# Changing a minibinder against a Siphonobacter LuxR-type protein

The target is an HTH LuxR-type domain-containing protein from Siphonobacter, or possibly one domain of it.

Target sequence: MNSCRLPLTIAYHLPALKAEQLSIINSLSDEYLLINLEDHHTPIHQAVSFLAPDFFLIQPPQLSLYQYTFGLLQQIRATPKLATKCIVFLSSEGNHQLFNSLDLSGLLPAIFSVQDLRSCLHQLQQGLRYASIPLTAVDNHPEMLNYLAKLTSREREVIGLIGWGESNQEIASKLSISVKTVENHKLRIVQKLSLQSTSKLRQIAIKILDRIS

Starting binder: MSFFKSIARILRRIFREHEEVLRPFKKRFDEITEEIEEEGDEEILEELLERLRTVYNEGRAELAEERRRRR

The two are predicted to dock like this:
């Protein structure tokens, strides 16, 4: 391996990472040039093509975006002269079979250790694939439709937009209501569905959206 | 939406984070990004983007050289 002229560069788009996982990414800064592709207005494929990073790390924020993320990765892989190696972070509920055909990609769980990430980077540099996710297909039950029966039409609009990955500000803008009102809707949904937290709400919203579409 | 402005913003953060090493490239970078902000012709913007890529890659090479010199 000879990469001594340019520093190894990691571009990443990891909008759903928690602080612990983000800290693991940032720990790589002593060895890699890190580039955060944070902006939902940035065309990710064009940015990756321009920056030509050695690695591109991406997490689909929810299950409904797995096909879109796969298509994006196919575009990057098909780009002439672009040698970027892609690492996908998947939830345990996701179907990893979709991504197995990307033979230059790494597959990691959304909750990963620093050792897993460094092992993945090392093997991809050697031209190997890396996959450490014990992915299982979990059958969905029709109980998700029962969740919708408990919600008002406005609450259904809010949970649908959460499933699409919209922030509180984006939801507020699209529904022409205040951010505080969006927060109140989310609290009501959490209470009606007997959820433990708003992070669980996002998981449920994704599953409901997959059942409806 | 301006892809060119998004790329300029990403690179501006890199230059800020590595200012000491990238200082020799800053004037060229600023001149190119200022032209990008005022330009509306897509063919000219593509040419400016290629000049920006050159500065970015030269800066990356200097970052790699600086890391080799650290103790």
């Amino acid at each position: 391996m000879n990469s001594c002229r340019l520093p190894l560069t990691i571009a990443y788009h990891l909008p759903a990472l928690k602080a612990e996982q983000l800290s693991i990414i940032n720990s790589l800064s002593d060895e890699y040039l890190l580039i955060n592709l944070e902006d939902h207005h940035t065309p990710i494929h064009q940015a990756v093509s321009f920056l030509a990073p050695d690695f591109f790390l991406i997490q689909p924020p929810q299950l409904s975006l797995y096909q879109y993320t796969f298509g994006l990765l196919q575009q990057i892989r098909a780009t002439p002269k672009l040698a970027t190696k892609c690492i996908v972070f998947l939830s345990s509920e996701g179907n990893h079979q979709l991504f197995n055909s990307l033979d230059l990609s790494g597959l990691l769980p959304a909750i990963f250790s620093v050792q897993d990430l460094r092992s993945c980077l090392h093997q991809l540099q050697q031209g190997l694939r890396y996959a450490s996710i014990p992915l299982t297909a979990v059958d969905n039950h029709p109980e998700m439709l029962n969740y919708l029966a408990k919600l008002t039409s406005r609450e259904r609009e809010v949970i649908g937009l959460i499933g699409w990955g919209e922030s509180n500000q984006e939801i507020a803008s699209k529904l022409s209501i205040s951010v505080k009102t969006v927060e109140n809707h989310k609290l009501r949904i959490v209470q009606k569905l007997s959820l433990q937290s708003t992070s669980k709400l996002r998981q449920i919203a994704i599953k409901i959206l997959d059942r409806i579409s | 939406m301006s892809f060119f402005k998004s790329i300029a913003r990403i690179l501006r953060r890199i230059f800020r984070e590595h200012e000491e090493v990238l200082r020799p490239f800053k004037k060229r970078f600023d001149e190119i990004t200022e032209e990008i902000e005022e330009e509306g012709d897509e063919e000219i913007l593509e040419e400016l983007l290629e000049r920006l890529r050159t500065v970015y890659n030269e800066g990356r090479a200097e970052l790699a050289e600086e890391r080799r010199r650290r103790r």

Every structure and outcome here reflects a computer prediction of the interface, and none comes from an experiment.

## A61V and A64G

What happens when A61V and A64G are made in the binder's third helix?

The predicted effect is positive, and this becomes the working design. Binder Ala61 only grazes the target's Arg5, Leu6 and Pro7, whereas the larger valine rests against Leu6. At position 64, glycine gives up most of alanine's contact with target Pro7. The added hydrophobic contact may outweigh that loss, but neither change is tested alone.

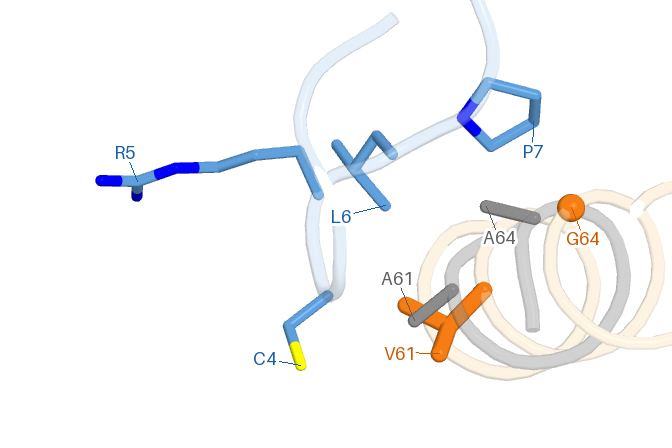
A61V and A64G beside target Cys4, Arg5, Leu6 and Pro7, with old side chains in gray, new ones in orange and target residues in blue. Each close-up shows one of several predicted models, with close polar atoms joined by dashes; the text counts only contacts that most of the models share.

## S6P, L11I, R53M and V61I

How does the binder fare with S6P and L11I in the first helix and R53M and V61I in the third?

It is predicted to bind far worse, so the working design stands. Binder Met53 lies against target Phe50 and Leu51 but cannot make arginine's hydrogen bond to the Phe50 backbone. Position 11 shifts from target Phe50 to Leu51, while Ile61 stays on Leu6. Binder Pro6 loses serine's faint contact with the target and may also strain the helix.

Elsewhere, binder Leu52 leaves target Phe50, and binder Tyr56 and Arg60 lose hydrogen bonds to the target's Leu51 backbone. This broad loosening could explain the decline.

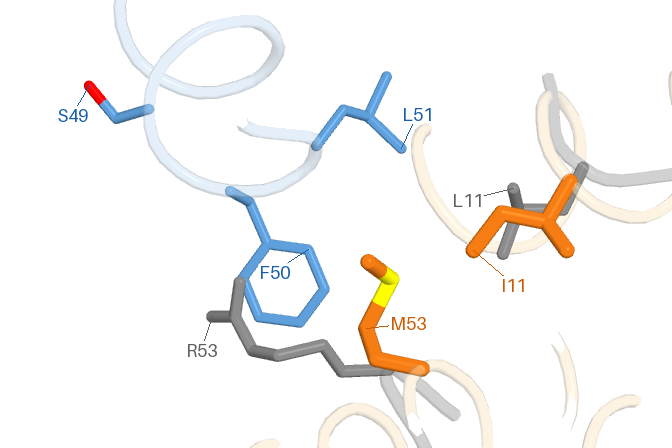
R53M and L11I with target Ser49, Phe50 and Leu51.

## L52F and V61M

What follows from two larger third-helix side chains, L52F and V61M?

Predicted affinity falls sharply, and both are dropped. Binder position 52 moves from target Phe50 to Leu33, and position 61 from target Leu6 to Cys4. Binder Leu11 also loses target Phe50, which binder Phe3 now touches, and binder Asn57 reaches target Leu6. Such a reshuffle suggests that the added bulk pushes the binder into a less favorable pose.

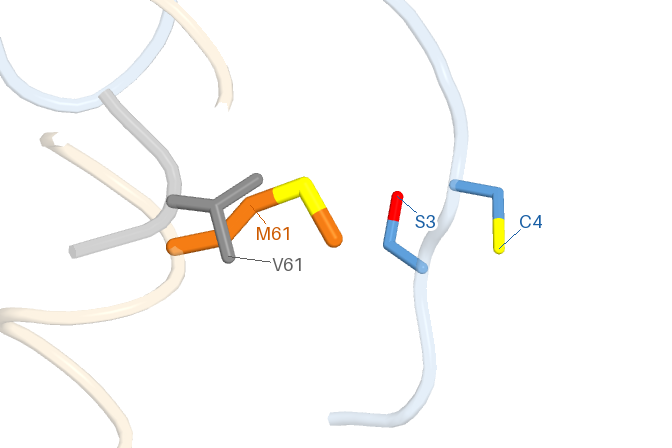
V61M near target Ser3 and Cys4, with the old binder laid onto the new pose.

## F3M and V61K

What do F3M in the first helix and V61K in the third do?

The pair is predicted to be neutral and is not kept. Binder Met3 retains phenylalanine's contacts with target Pro43 and Gln46, though both it and binder Ile7 lose Ala47. Binder Lys61 touches target Leu6 as valine does, presumably through the hydrocarbon part of its side chain. Neither the ring at 3 nor the branching at 61 seems essential.

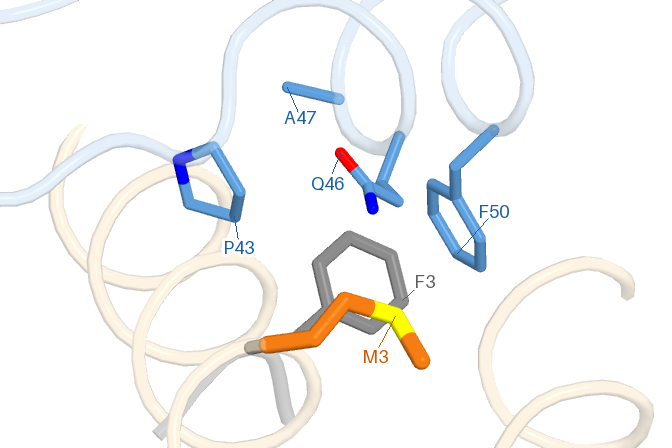
F3M with target Pro43, Gln46, Ala47 and Phe50.

## F3A, G40D, E62A and R67I

What is the effect of F3A in the first helix, G40D in a loop, and E62A and R67I in the third helix?

The set is predicted to be beneficial, and all four enter the working design. Binder Arg67 hydrogen-bonds to the backbone of target Ser29; isoleucine instead nestles against Glu31 and Leu33. Binder Ala3 keeps only target Gln46, and positions 40 and 62 have no lasting target contact before or after.

Binder Ser6, Ile10 and Tyr56 gain contact with target Pro43, Leu37 and Phe50, respectively. Binder Ile7 loses target Ala47, His18 loses Leu33, and Arg60 loses a salt bridge to Asp54. Nonpolar packing at 67 is a plausible contributor, though the gain belongs to the whole set.

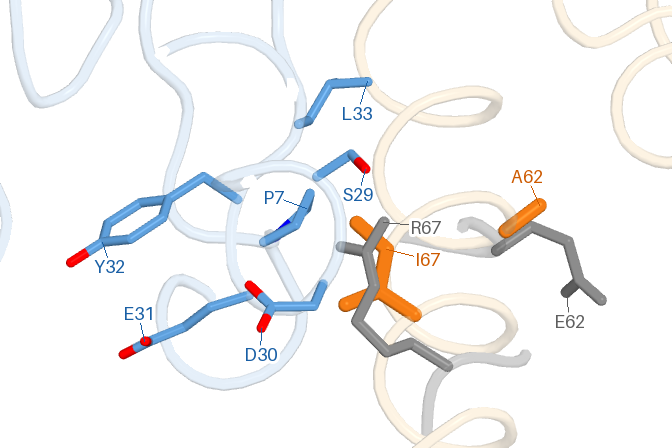
R67I and E62A with target Pro7 and the stretch from Ser29 to Leu33.

## S6N, R9E, I14M and R53N

How do S6N, R9E and I14M in the first helix combine with R53N in the third?

They are predicted to be tolerated, leaving the working design as it is. Binder Glu9 forfeits arginine's salt bridge with target Asp39, as expected of a charge reversal. Binder Asn53 still touches target Phe50 but lacks the backbone hydrogen bond. Meanwhile binder Asn6 adds target Thr42 to its Pro43 contact, Met14 stays on Ile35, and Ile7 regains Ala47. Either the two polar links are dispensable here or the new packing compensates.

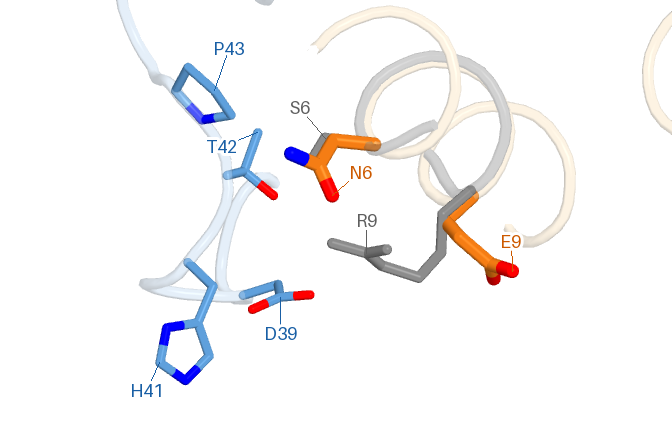
S6N and R9E with target Asp39, His41, Thr42 and Pro43.

## A3G, L49F, R53K and I67A

Where does A3G in the first helix, with L49F, R53K and I67A in the third, leave the binder?

The predicted effect is negative, and the set is discarded. Binder Ala67 is too short to reach target Glu31 and Leu33, and Gly3 only brushes Pro43 and Gln46. Binder Phe49 and Lys53 both remain on target Phe50, but lysine does not reproduce arginine's hydrogen bond.

Binder Ser6 trades target Pro43 for a hydrogen bond to the His41 backbone, and Ile7 gains Gln46 and Ala47. These gains apparently fail to offset the losses toward both ends of the binder.

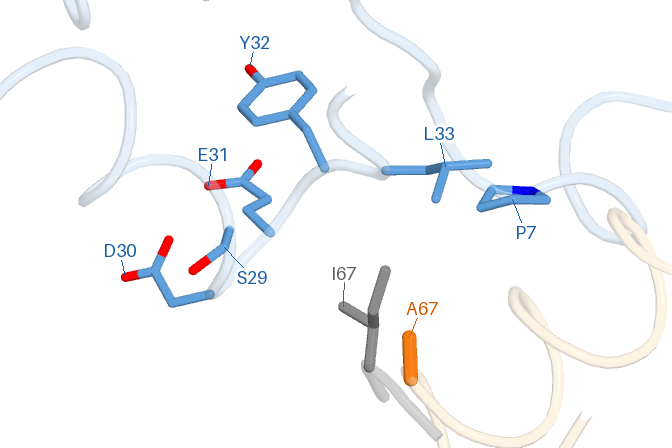
I67A with target Pro7 and Ser29 through Leu33.

## S6M, R60I, R70Q and R71K

What comes of S6M in the first helix, R60I and R70Q in the third, and R71K at the chain's end?

The set is predicted to be strongly deleterious and is left behind. Binder Arg60 lies along target Leu6 and Pro7 and hydrogen-bonds to Thr9. Isoleucine touches Pro7, Thr9 and Leu33, but its side chain cannot form hydrogen bonds.

Binder Met6 keeps target Pro43, His18 regains Leu33, and positions 70 and 71 have only marginal contacts to lose. The change at 60 is therefore the likeliest cause, although it is not isolated.

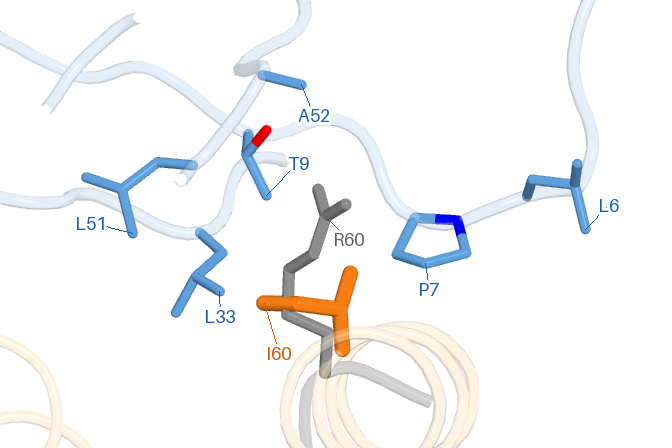
R60I with target Leu6, Pro7, Thr9, Leu33, Leu51 and Ala52.

## I67L and R68I

What about I67L and R68I, late in the third helix?

Predicted affinity falls, so neither is adopted. Binder Leu67 meets target Tyr32 in place of Glu31 and Leu33, and Ile68 loses arginine's slight contact with target Cys4 and Arg5. Leucine is the same size as isoleucine but branches farther from the backbone, so shape may matter at 67 as well as hydrophobicity.

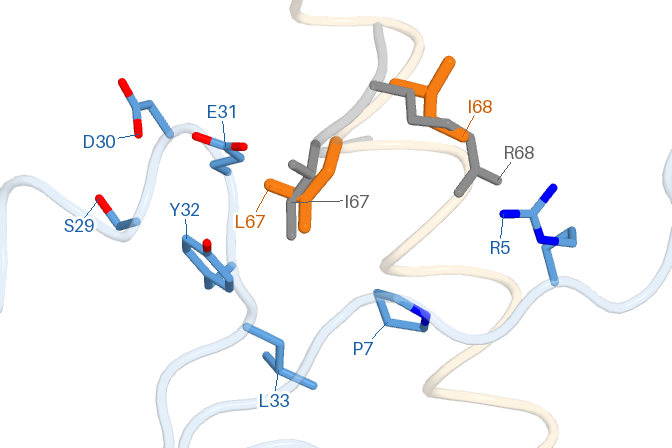
I67L and R68I with target Arg5, Pro7 and Ser29 through Leu33.

## E35R, D40E, V61A and I67F

How does the binder respond to E35R in the second helix, D40E in the following loop, and V61A and I67F in the third helix?

Predicted affinity is about level, and the working design stays. Binder Phe67 spreads over target Pro7, Tyr32 and Leu33, while Arg60 recovers its salt bridge with target Asp54. Binder Val61, which in the working design now rests on target Arg5, barely reaches it as alanine. Positions 35 and 40 remain away from the target. The broad ring may substitute for isoleucine, or gains and losses may cancel.

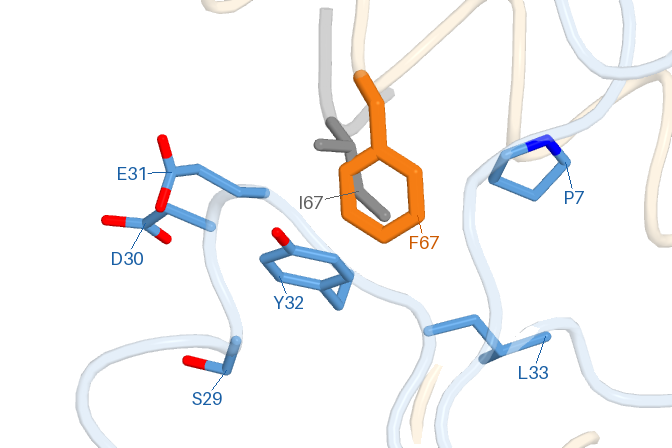
I67F with target Pro7 and Ser29 through Leu33.

## S6A, E34D, G59A and I67M

What results from S6A, E34D, G59A and I67M, spread over all three helices?

The combination is predicted to be neutral and is not carried forward. Binder Ala6 touches target Pro43 as serine does, suggesting that the hydroxyl is unnecessary. Positions 34 and 59 make no stable target contact either way. Binder Met67 keeps target Glu31 and exchanges Leu33 for Tyr32, so this site seems to accept more than one way of packing.

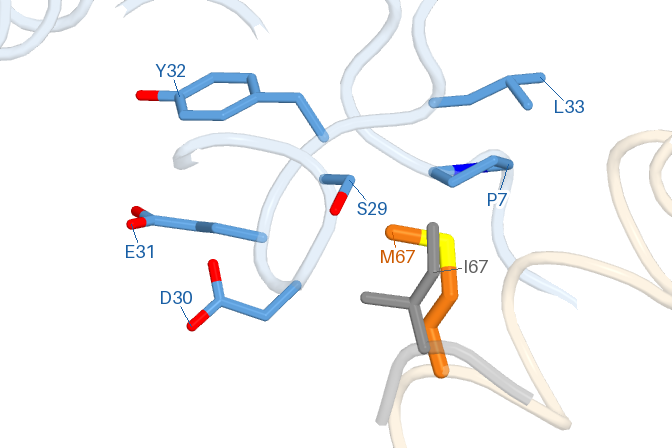
I67M with target Pro7 and Ser29 through Leu33.

## R53S and R60N

What happens when R53S and R60N put shorter polar residues in the third helix?

The design is predicted to bind much worse and is set aside. Binder Ser53 touches target Phe50 without the backbone hydrogen bond. Binder Asn60 keeps target Pro7 but loses Leu6 and the bond to Thr9. Binder Leu52 and Tyr56 come off target Phe50, and Tyr56 loses its bond to the Leu51 backbone, although Ile7 regains Ala47.

Both replacements of Arg60 accompany large predicted losses, which suggests that the site needs arginine's combination of reach and hydrogen bonding.

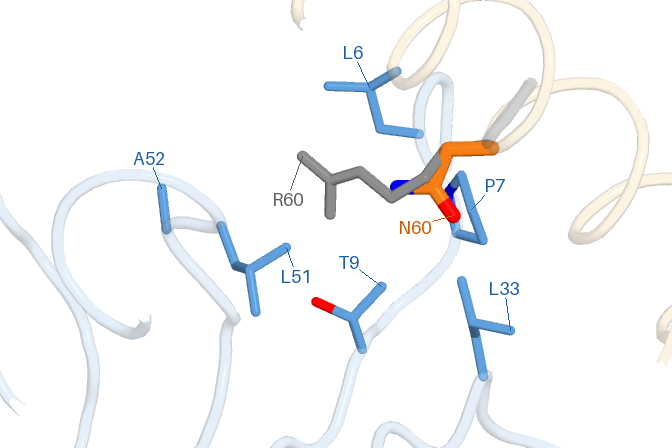
R60N with target Leu6, Pro7, Thr9, Leu33, Leu51 and Ala52.

## L49Y and R53M

How do L49Y and R53M, a turn apart in the third helix, work together?

They are predicted to be damaging, and the working design is unchanged. Binder Tyr49 keeps leucine's contact with target Phe50 and adds a hydrogen bond to its backbone, while Met53 loses both of arginine's interactions with that residue.

The first helix also rearranges: binder Ala3 and Phe4 meet target Phe50 as Leu11 leaves it, Ser6 moves from Pro43 to Thr42, and Ile10 loses Leu37. The new hydrogen bond apparently cannot make up for the disturbed packing.

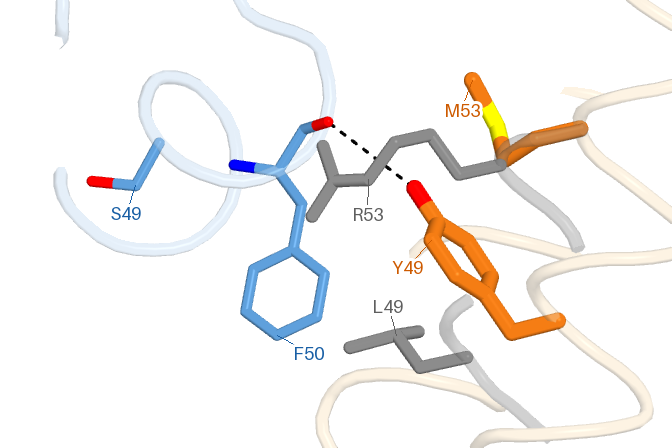
L49Y and R53M with target Ser49 and Phe50.

## R13Q and L49A

What is the outcome of R13Q in the first helix and L49A in the third?

The pair is predicted to be tolerated, with no gain, and is not retained. Binder Gln13 loses arginine's hydrogen bond to the backbone of target Asn36. Binder Ala49 scarcely reaches target Phe50, from which Leu11 and Tyr56 also slip. Binder Ile7 gains target Ala47, and Arg71 settles against Glu31. The contacts do not readily explain why these losses cost so little.

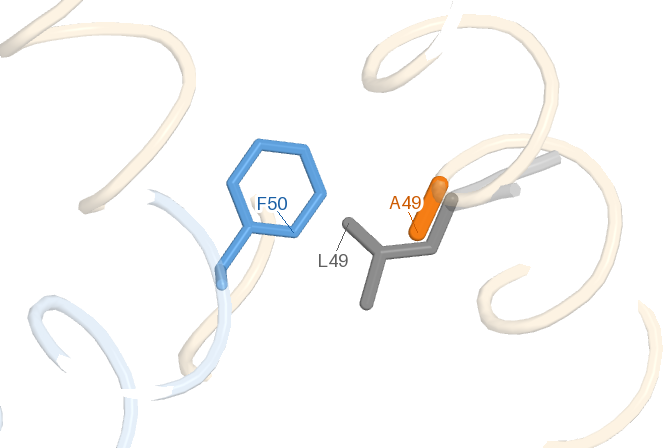
L49A with target Phe50.

## L11V and R68A

What do the smaller side chains of L11V in the first helix and R68A in the third bring?

Predicted affinity holds steady, so the working design remains. Binder Val11 still reaches target Phe50, and Ala68 sheds only faint contacts with target Cys4 and Arg5. Binder Ile7 gains target Gln46, Ile10 gains Leu51, and Arg60 pairs with Asp54. Since Arg68 appears expendable, the earlier decline with I67L and R68I more likely reflects one of the residues introduced.

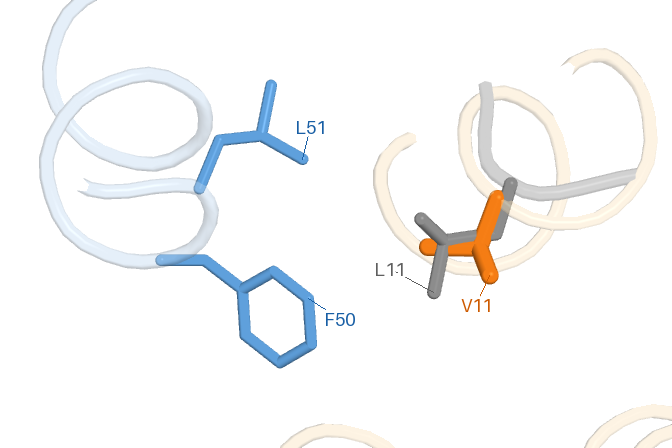
L11V with target Phe50 and Leu51.

## What this target wants from a binder

The best design overall carries A61V and A64G together with F3A, G40D, E62A and R67I. It is predicted to bind far better than the start, and its interface is modelled with confidence.

Final binder: MSAFKSIARILRRIFREHEEVLRPFKKRFDEITEEIEEEDDEEILEELLERLRTVYNEGRVALGEEIRRRR

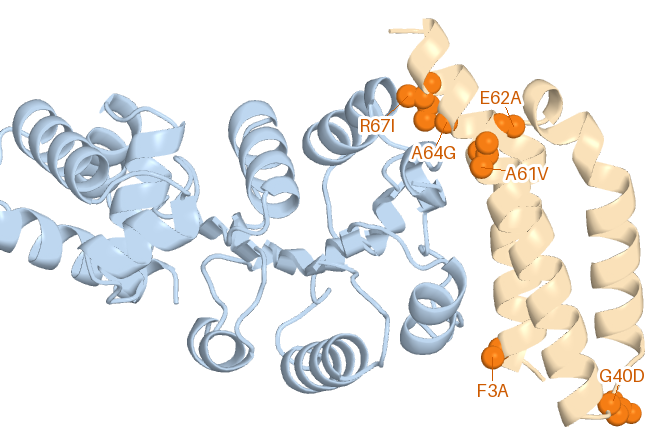
The final complex, with the target in pale blue, the binder in pale orange and side chains that differ from the start as orange spheres.

The predictions favor a largely nonpolar face formed by the first and third helices. Binder Ile7, Leu11, Leu49, Leu52, Arg53 and Tyr56 gather around target Phe50, while Ile10 and Ile14 cover target Leu37 and Ile35. Tyr56 also hydrogen-bonds to the target's Leu51 backbone, a link missing from two of the weakest predicted designs. Moderate or small aliphatic side chains suit this region: valine at 11 and alanine at 49 are tolerated.

The models also favor arginine at binder position 60, spanning target Leu6, Pro7 and Thr9, and at 53, bonding to the Phe50 backbone, although one design with Asn53 holds level. Near target Glu31 and Leu33, they favor Leu63 accompanied by isoleucine at 67, with phenylalanine or methionine as alternatives. Positions 3 and 61 accept varied side chains, and the polar links from Arg9 and Arg13 appear optional.

The predictions argue against replacing Arg60, placing aromatic rings at 49 or 52, using methionine, lysine or serine at 53, and using alanine or leucine at 67. Each of these cautions is an inference from designs with several simultaneous changes.